Designing a minibinder against a DUF4258 domain-containing protein

The target is a DUF4258 domain-containing protein, possibly just one domain of it. The site takes in a strand, the helix that follows it, and nearby loops. No affinity measurements back anything here: structures and outcomes alike are computed predictions.

Target sequence: MNISWIRKKILSGDYLWSMHADVERRNDNLEIADVEKALTKGKILETYPEDPRGKSSLVYGYSKNQAIHIVCGKNKQDKLVIITVYKPTLPKWKNTTERNKK

Starting binder, 90 residues: MKEITAEELVEKLKNGDKEALNLLKEYAKEQLKIMDPEYRKKAEAILKEYKKELEKFIDGKEEKLPPSELKDIVRVFYGMYMYLKEKKSQ

Modelled complex:
């Protein structure tokens, strides 16, 4: 899974929402279009090969000057799955792209 | 559980397939049971809203639910279906 593949899946509509991510985006007042924008123009910050749901990646992007982090996975049918969505904030994130060490 | 695609699900709902709608209700019930309690109450409210919009679309014609919103709703329900299916096969 690379950023080109992620962008293709979003632009073609070949992706799914986890219920967890749909709740989270609503909690942060993010529209579906905000998340799509961030994914289509974003970049991968981290990869998580040990994710129990399969390999996943953290994508960083923006919509309306708001930094957004999206954890993306892939299911067995080669569809993108939006697993988690959030705004990067302190204390976990030093800035929009760098983690704080605990 | 029979393999169904997101596209097949959209088509069944467009044709007023009440059994497809009932299957989505079952997926929602199963997801809520295994969902983190912190998220469960909000998830239930969201799913009730989606269900209500789908019912209006099926029973009251399509004018209350634009096609783009139908696809968004189906992406959530189909995501629940795939999660439940994959969790069962772990």
């Amino acid at each position: 899974m690379n950023i080109s593949w992620i962008r293709k899946k979003i632009l073609s509509g070949d992706y799914l929402w986890s219920m967890h991510a749909d709740v989270e985006r609503r909690n942060d007042n993010l529209e579906i279009a905000d998340v799509e924008k961030a994914l289509t123009k974003g970049k991968i910050l981290e990869t998580y090969p040990e994710d129990p749901r399969g390999k996943s990646s953290l994508v960083y992007g923006y919509s309306k000057n708001q930094a957004i982090h999206i954890v993306c996975g892939k299911n067995k049918q080669d569809k993108l799955v939006i697993i988690t969505v959030y705004k990067p904030t302190l204390p976990k994130w030093k800035n929009t792209t760098e983690r704080n060490k605990k | 559980m029979k393999e169904i695609t997101a596209e097949e699900l959209v088509e069944k709902l467009k044709n007023g397939d009440k059994e497809a709608l009932n299957l989505l209700k079952e997926y929602a019930k199963e997801q809520l049971k295994i969902m983190d309690p912190e998220y469960r109450k909000k998830a239930e409210a969201i799913l009730k809203e989606y269900k209500k919009e789908l019912e209006k679309f099926i029973d009251g014609k399509e004018e209350k639910l634009p096609p783009s919103e139908l696809k968004d709703i189906v992406r959530v329900f189909y995501g629940m279906y795939m999660y439940l299916k994959e969790k069962k096969s772990q």

The binder works mainly through helices 3 and 4. On helix 3, Y39, K42, I46 and Y50 run along the target helix from M19 to N27, with target M19 nestled among nonpolar side chains. On helix 4, R75, V76 and Y78 meet the target strand at Y15, L16 and W17. Each trial changes the working design, meaning the best binder so far.

In trial 1, E to K at position 69 with M to V at position 82 seems to help predicted binding. Position 69 makes no lasting contact either way. Methionine 82 lay against target Q77, whereas the shorter, branched valine meets target L16 and N75, perhaps a snugger fit. Binder E49 also gains a salt bridge to target R26. Both substitutions are kept, though neither can be credited alone.

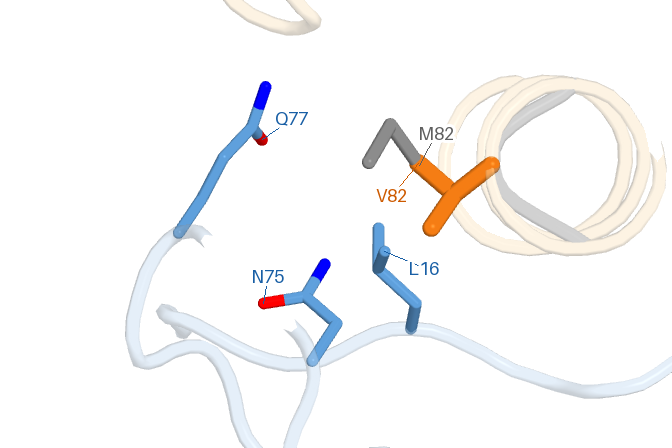
M to V at position 82, with the old side chain gray, the new one orange, and target L16, N75 and Q77 blue. Dashes in these pictures mark polar contacts in a single prediction; a bond that most other predictions lack is treated as absent in the text.

With trial 2's V to E at position 76 and M to I at position 80 in place, the binder is predicted to bind far worse. No reliable complex emerges. Both original residues touch target M19, and V76 also touches target W17 and D22, so glutamate probably brings a charge into greasy surroundings beside another acid.

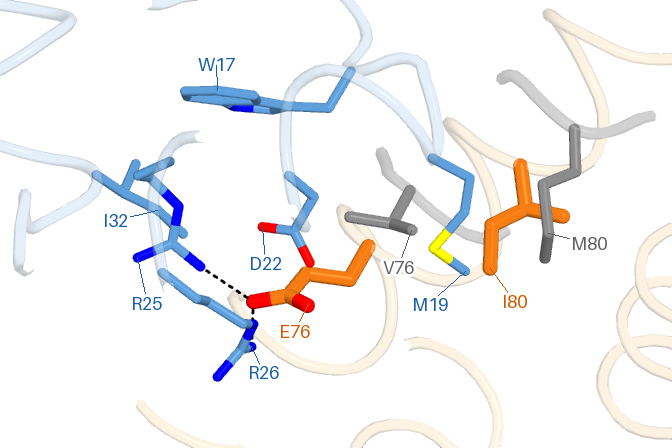
V to E at position 76 and M to I at position 80, near target W17, M19 and D22.

If trial 3's A to I at position 43 and R to M at position 75 are tested, they are expected to land far behind the working design. The binder's placement becomes uncertain. Methionine cannot reproduce the arginine side chain's hydrogen bond to the target G13 backbone, and isoleucine may crowd target M19 where alanine fits.

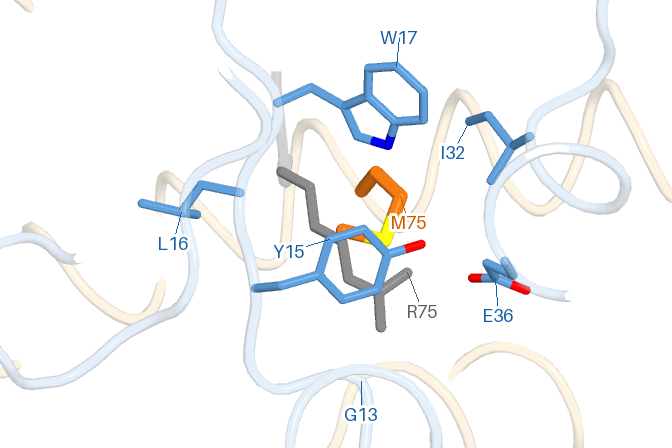
R to M at position 75, near target G13, Y15 and W17.

Trial 4 is E to P at position 49 with E to Y at position 86, and the computed call is far worse. Binder E49 pairs with target R26, and E86 hydrogen-bonds to the target K76 backbone. The variant has no trustworthy docking, but proline removes the charge and likely distorts helix 3.

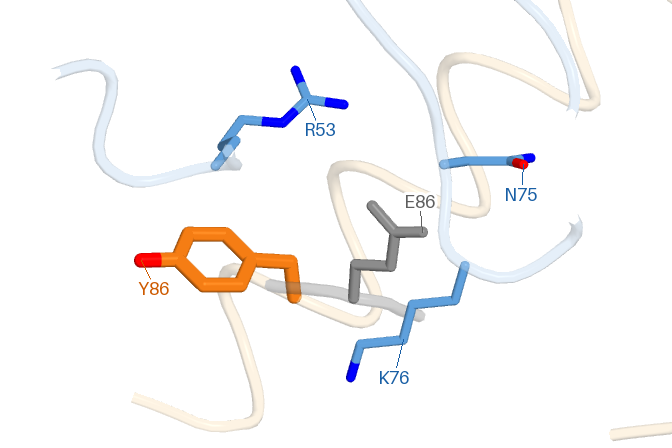
E to Y at position 86, overlaid on the earlier pose near target R53, N75 and K76.

Trial 5 changes the binder by Q to I at position 31 and R to Q at position 75. What follows is a large predicted impairment, with no settled binding mode. Binder Q31 rests on target M19, while R75 lies along target G13 and Y15. Glutamine can donate hydrogen bonds but may lack arginine's reach and charge. The working design remains that of trial 1.

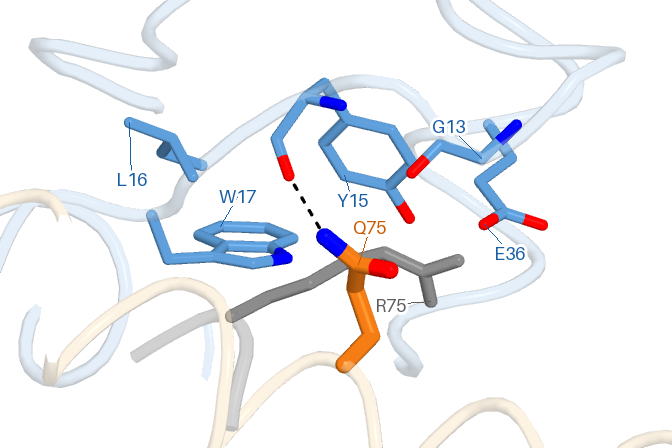
R to Q at position 75, near target G13, Y15 and W17.

In trial 6, A to I at position 6 with L to I at position 47 seems to improve modelled binding. Alanine 6, on helix 1, had no stable contact, but isoleucine reaches target L16, plausibly extending the hydrophobic patch. Position 47 stays against target M19, and binder S89 gains a hydrogen bond to target K76. The pair is carried forward.

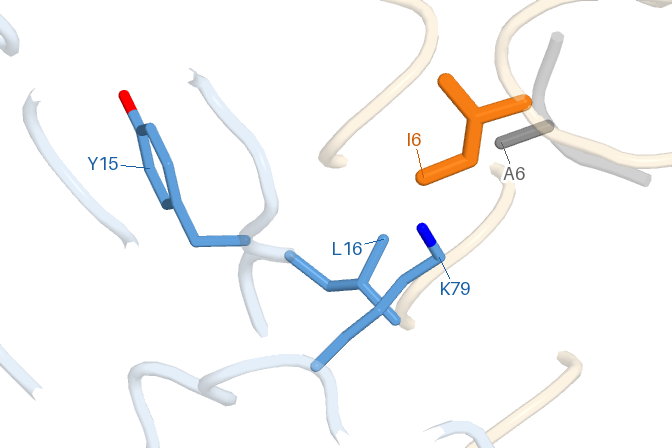
A to I at position 6, near target Y15, L16 and K79.

With G to L at position 79 and K to R at position 88, the trial 7 binder is expected to bind much worse. Binder G79 only grazes target L16 and W17, and K88 has no regular partner. The variant cannot be placed reliably, so the contacts do not reveal the cause.

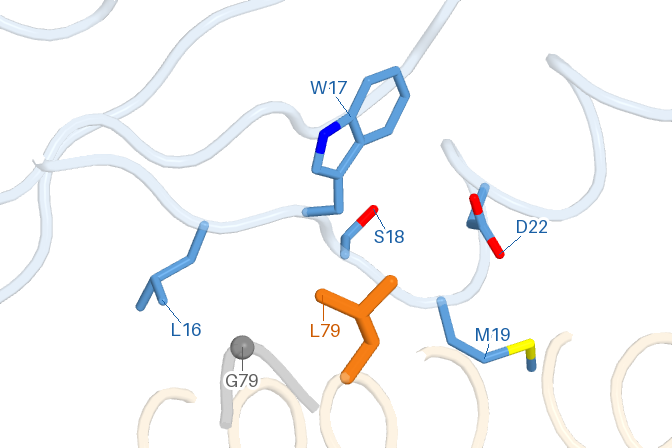
G to L at position 79, near target L16, W17 and S18.

Put to the test, trial 8's K to L at position 42 and Y to D at position 50 are predicted to trail the working design badly. Binder K42 hydrogen-bonds to target N27, and Y50 to target D22 and R26. Leucine has no polar tip, and aspartate is short and may repel D22, which could explain why no convincing complex forms.

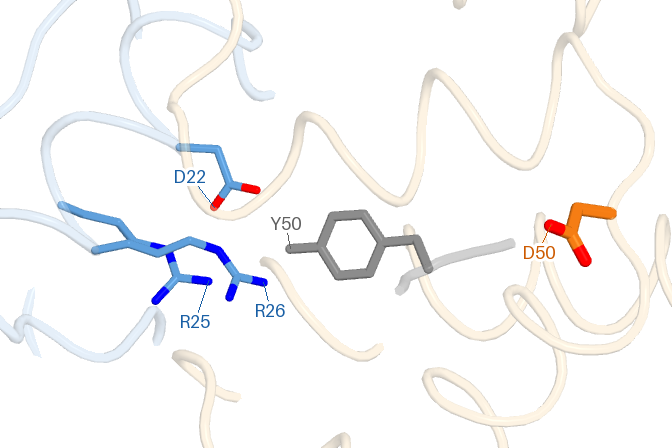
Y to D at position 50, overlaid on the earlier pose near target D22, R25 and R26.

For trial 9, Y to W at position 27 with P to E at position 37, the predicted call is far better. Neither position holds a target contact before or after, so the interface does not explain the gain. Tryptophan might improve the binder's own packing, or glutamate might suit the start of helix 3. Both join the working design.

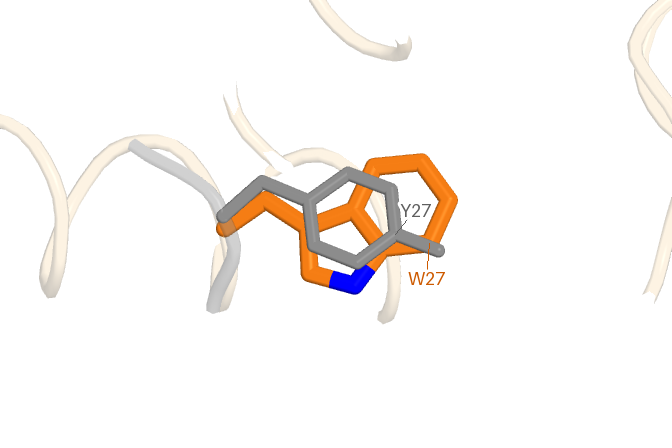
Y to W at position 27, with no target residue near enough to draw.

Trial 10 brings D to M at position 72 and G to L at position 79. The result is a steep fall in predicted binding, with no dependable pose. Binder D72 touches target I32 near the like-charged E36, so methionine looks reasonable on paper, while G79 skims the target strand. The two effects cannot be separated here.

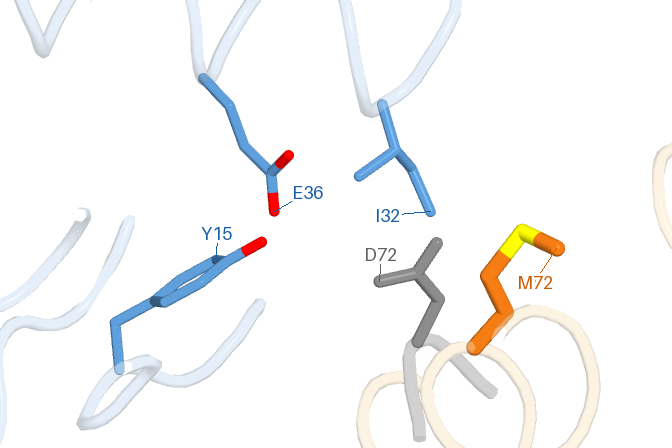
D to M at position 72, overlaid on the earlier pose near target Y15, I32 and E36.

In trial 11, K to L at position 51 with D to M at position 72 seems to hurt predicted binding greatly. Position 51 stays off the target, and methionine still touches target I32 without the like-charge pairing. Elsewhere, binder R75 gains a hydrogen bond to the target Y15 backbone, but Y39 loses its bond to target H20 and V76 leaves target D22. Removing an apparent repulsion is evidently no guarantee of improvement.

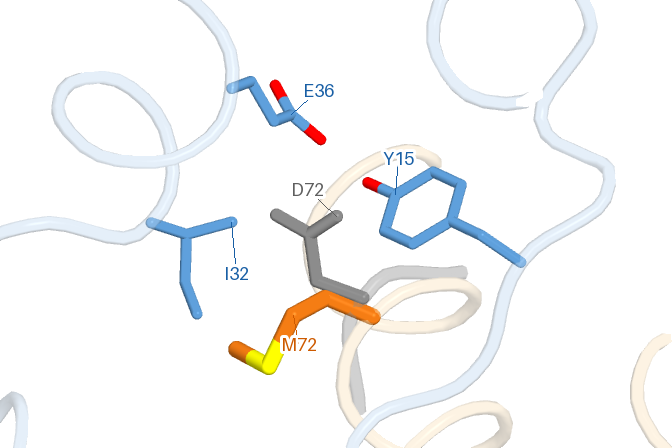
D to M at position 72, near target Y15, I32 and E36.

With trial 12's D to E at position 59 and G to L at position 79 in place, modelled binding is far worse. Binder D59 has no persistent contact and its replacement is conservative, while G79 merely brushes target L16 and W17. With no credible complex to inspect, the loss goes unexplained.

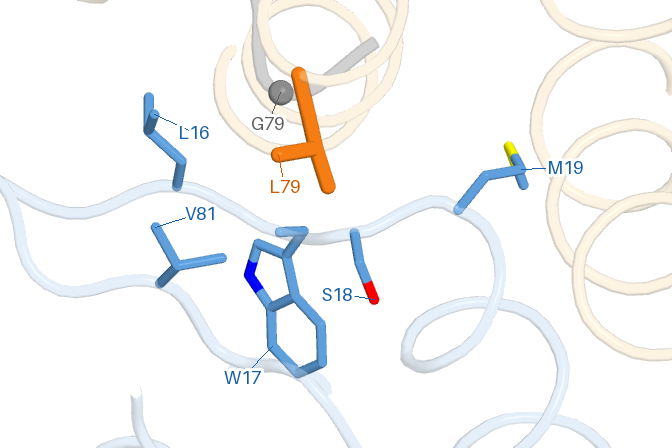
G to L at position 79, overlaid on the earlier pose near target L16, W17 and V81.

If tested, trial 13's Y to Q at position 39 and A to M at position 43 should, by prediction, finish far behind the working design. No clear pose survives. Binder Y39 covers target H20 and V23 and hydrogen-bonds to H20. Glutamine lacks that broad ring, and methionine may be too bulky where alanine meets target M19.

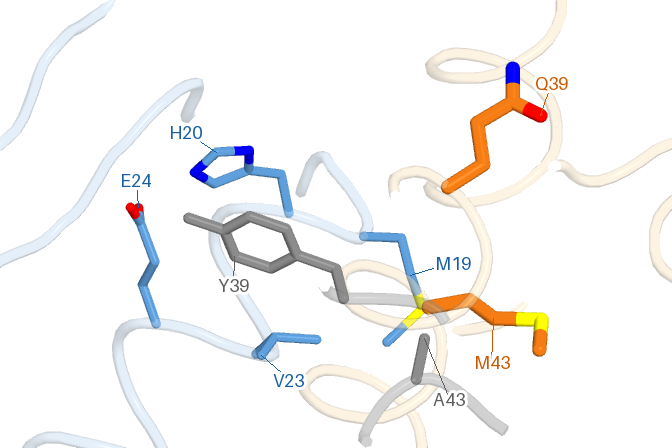
Y to Q at position 39 and A to M at position 43, overlaid on the earlier pose near target M19, H20 and V23.

Trial 14 is M to D at position 35 with V to E at position 82, and the computed verdict is much worse. Binder M35, in a loop, leans on target M19, and V82 on target L16 and N75. The docking becomes unreliable, probably because acids are costly to bury against nonpolar side chains.

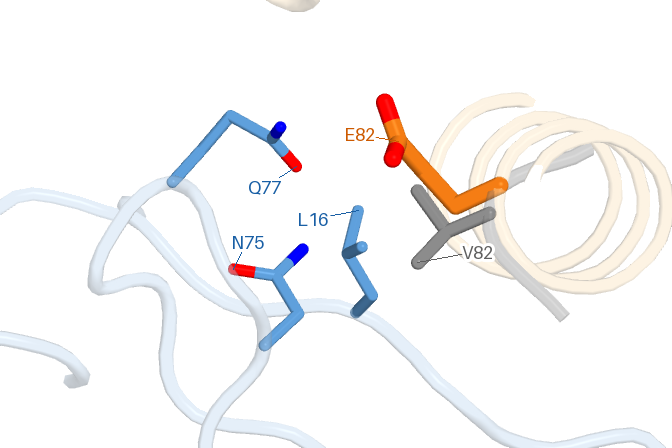
V to E at position 82, near target L16, N75 and Q77.

Trial 15 alters the working design, still that of trial 9, by K to L at position 51 and G to L at position 79. What follows is a predicted enhancement, and both are kept. Position 51 remains out of contact, but leucine 79 now sits against target L16, W17, S18 and V81, apparently filling space that glycine left open. Binder Y39 shifts its hydrogen bond from target H20 to E24, and target L16 gains binder R75 as a neighbour while losing V82. The same leucine 79 appears in the losses of trials 7, 10 and 12, so its value seems to depend on its companion substitution, for reasons the contacts do not show.

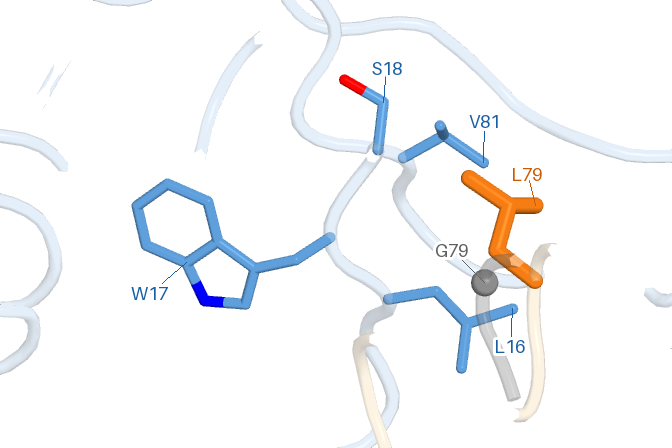
G to L at position 79, near target L16, W17, S18 and V81.

With A to G at position 43 and I to L at position 46, the trial 16 binder is predicted to bind far worse. Its position on the target is unresolved. Both original residues touch target M19, and I46 also meets target V23 and R26. Glycine gives up a methyl group and may loosen the helix, while leucine's different branching may fit poorly.

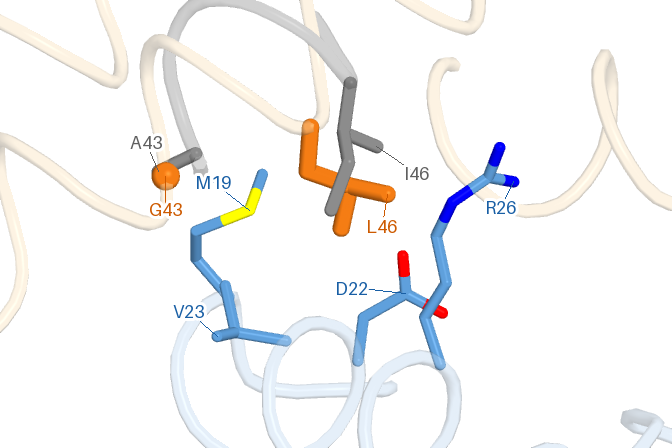
A to G at position 43 and I to L at position 46, near target M19, V23 and R26.

Were trial 17's D to M at position 72 and R to P at position 75 tested, they would be expected to fall far short of the working design. No firm pose is found. Proline removes the arginine that reaches target G13, Y15 and L16, and may bend helix 4 where its backbone bonds to that of target W17. Methionine 72, replacing the aspartate beside target I32, may also contribute.

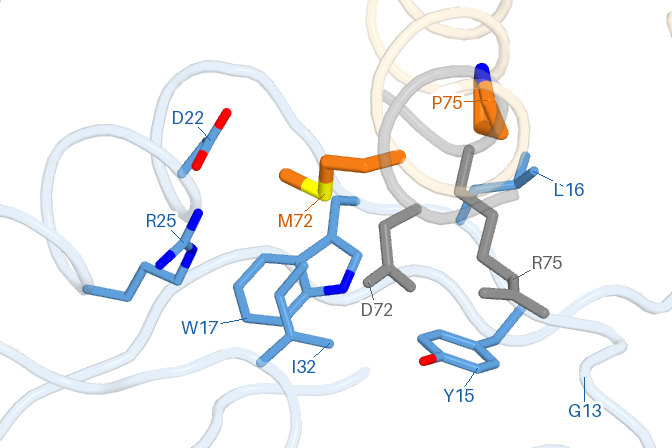
D to M at position 72 and R to P at position 75, near target G13, Y15, W17 and I32.

For trial 18, R to I at position 75 with L to F at position 79, the modelled call is far worse. Isoleucine offers no side-chain hydrogen bond to target G13, and phenylalanine may overfill leucine's space between target L16 and V81. Without a reliable complex, both remain suspects.

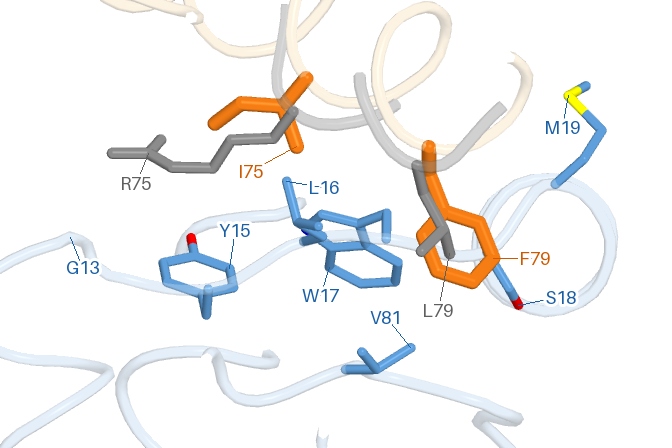
R to I at position 75 and L to F at position 79, near target G13, L16, W17 and V81.

Trial 19 introduces K to H at position 42 and I to V at position 46. A large predicted impairment follows, with the placement again uncertain. Binder K42 touches target V23 and bonds to N27, while I46 spans target M19, V23 and R26. Both replacements are shorter and may not reach these partners.

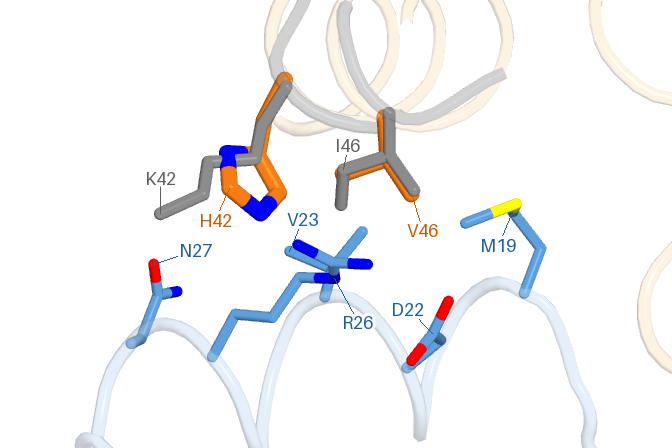
K to H at position 42 and I to V at position 46, overlaid on the earlier pose near target V23, R26 and N27.

The best design overall comes from trial 15 and is predicted to bind far better than the start, with a confidently modelled interface. It carries I6, W27, E37, I47, L51, K69, L79 and V82.

Final binder: MKEITIEELVEKLKNGDKEALNLLKEWAKEQLKIMDEEYRKKAEAIIKEYLKELEKFIDGKEEKLPPSKLKDIVRVFYLMYVYLKEKKSQ

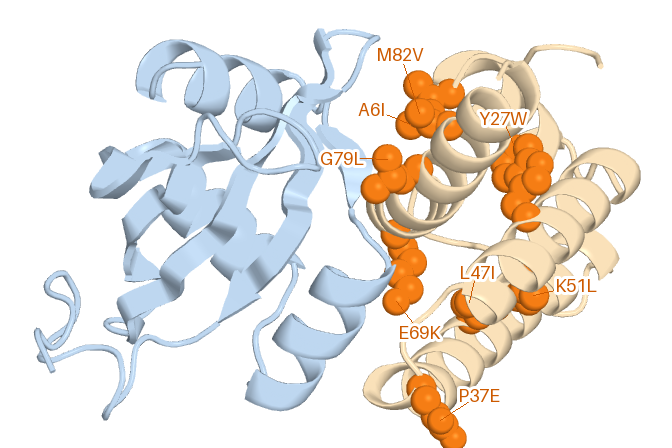
The whole final complex, with the target pale blue, the binder pale orange, and side chains that differ from the start as orange spheres.

Against this target, the predictions favor a largely nonpolar cradle for target M19, built from binder Q31, M35, A43, I46, I47, V76 and M80, with alanine at 43 and isoleucine at 46. Along the target helix, they favor long side chains with polar tips: binder Y39 for target E24, K42 for N27, and Y50 for D22 and R26. At the target strand, they favor binder R75 reaching the G13 backbone, Y78 on target L16, and leucine at 79, at least when accompanied by L51. The target contacts of binder I6, E49 and V82 do not persist in the final model, so they look less central, while the pair W27 and E37 is worth keeping despite making none.

The predictions disfavor acids at binder positions 35, 76 and 82, proline within the interface helices, methionine at 72, shortened hydrogen-bonding side chains, and every tested replacement of R75. Since substitutions always come in pairs here, each of these single-position preferences is an inference.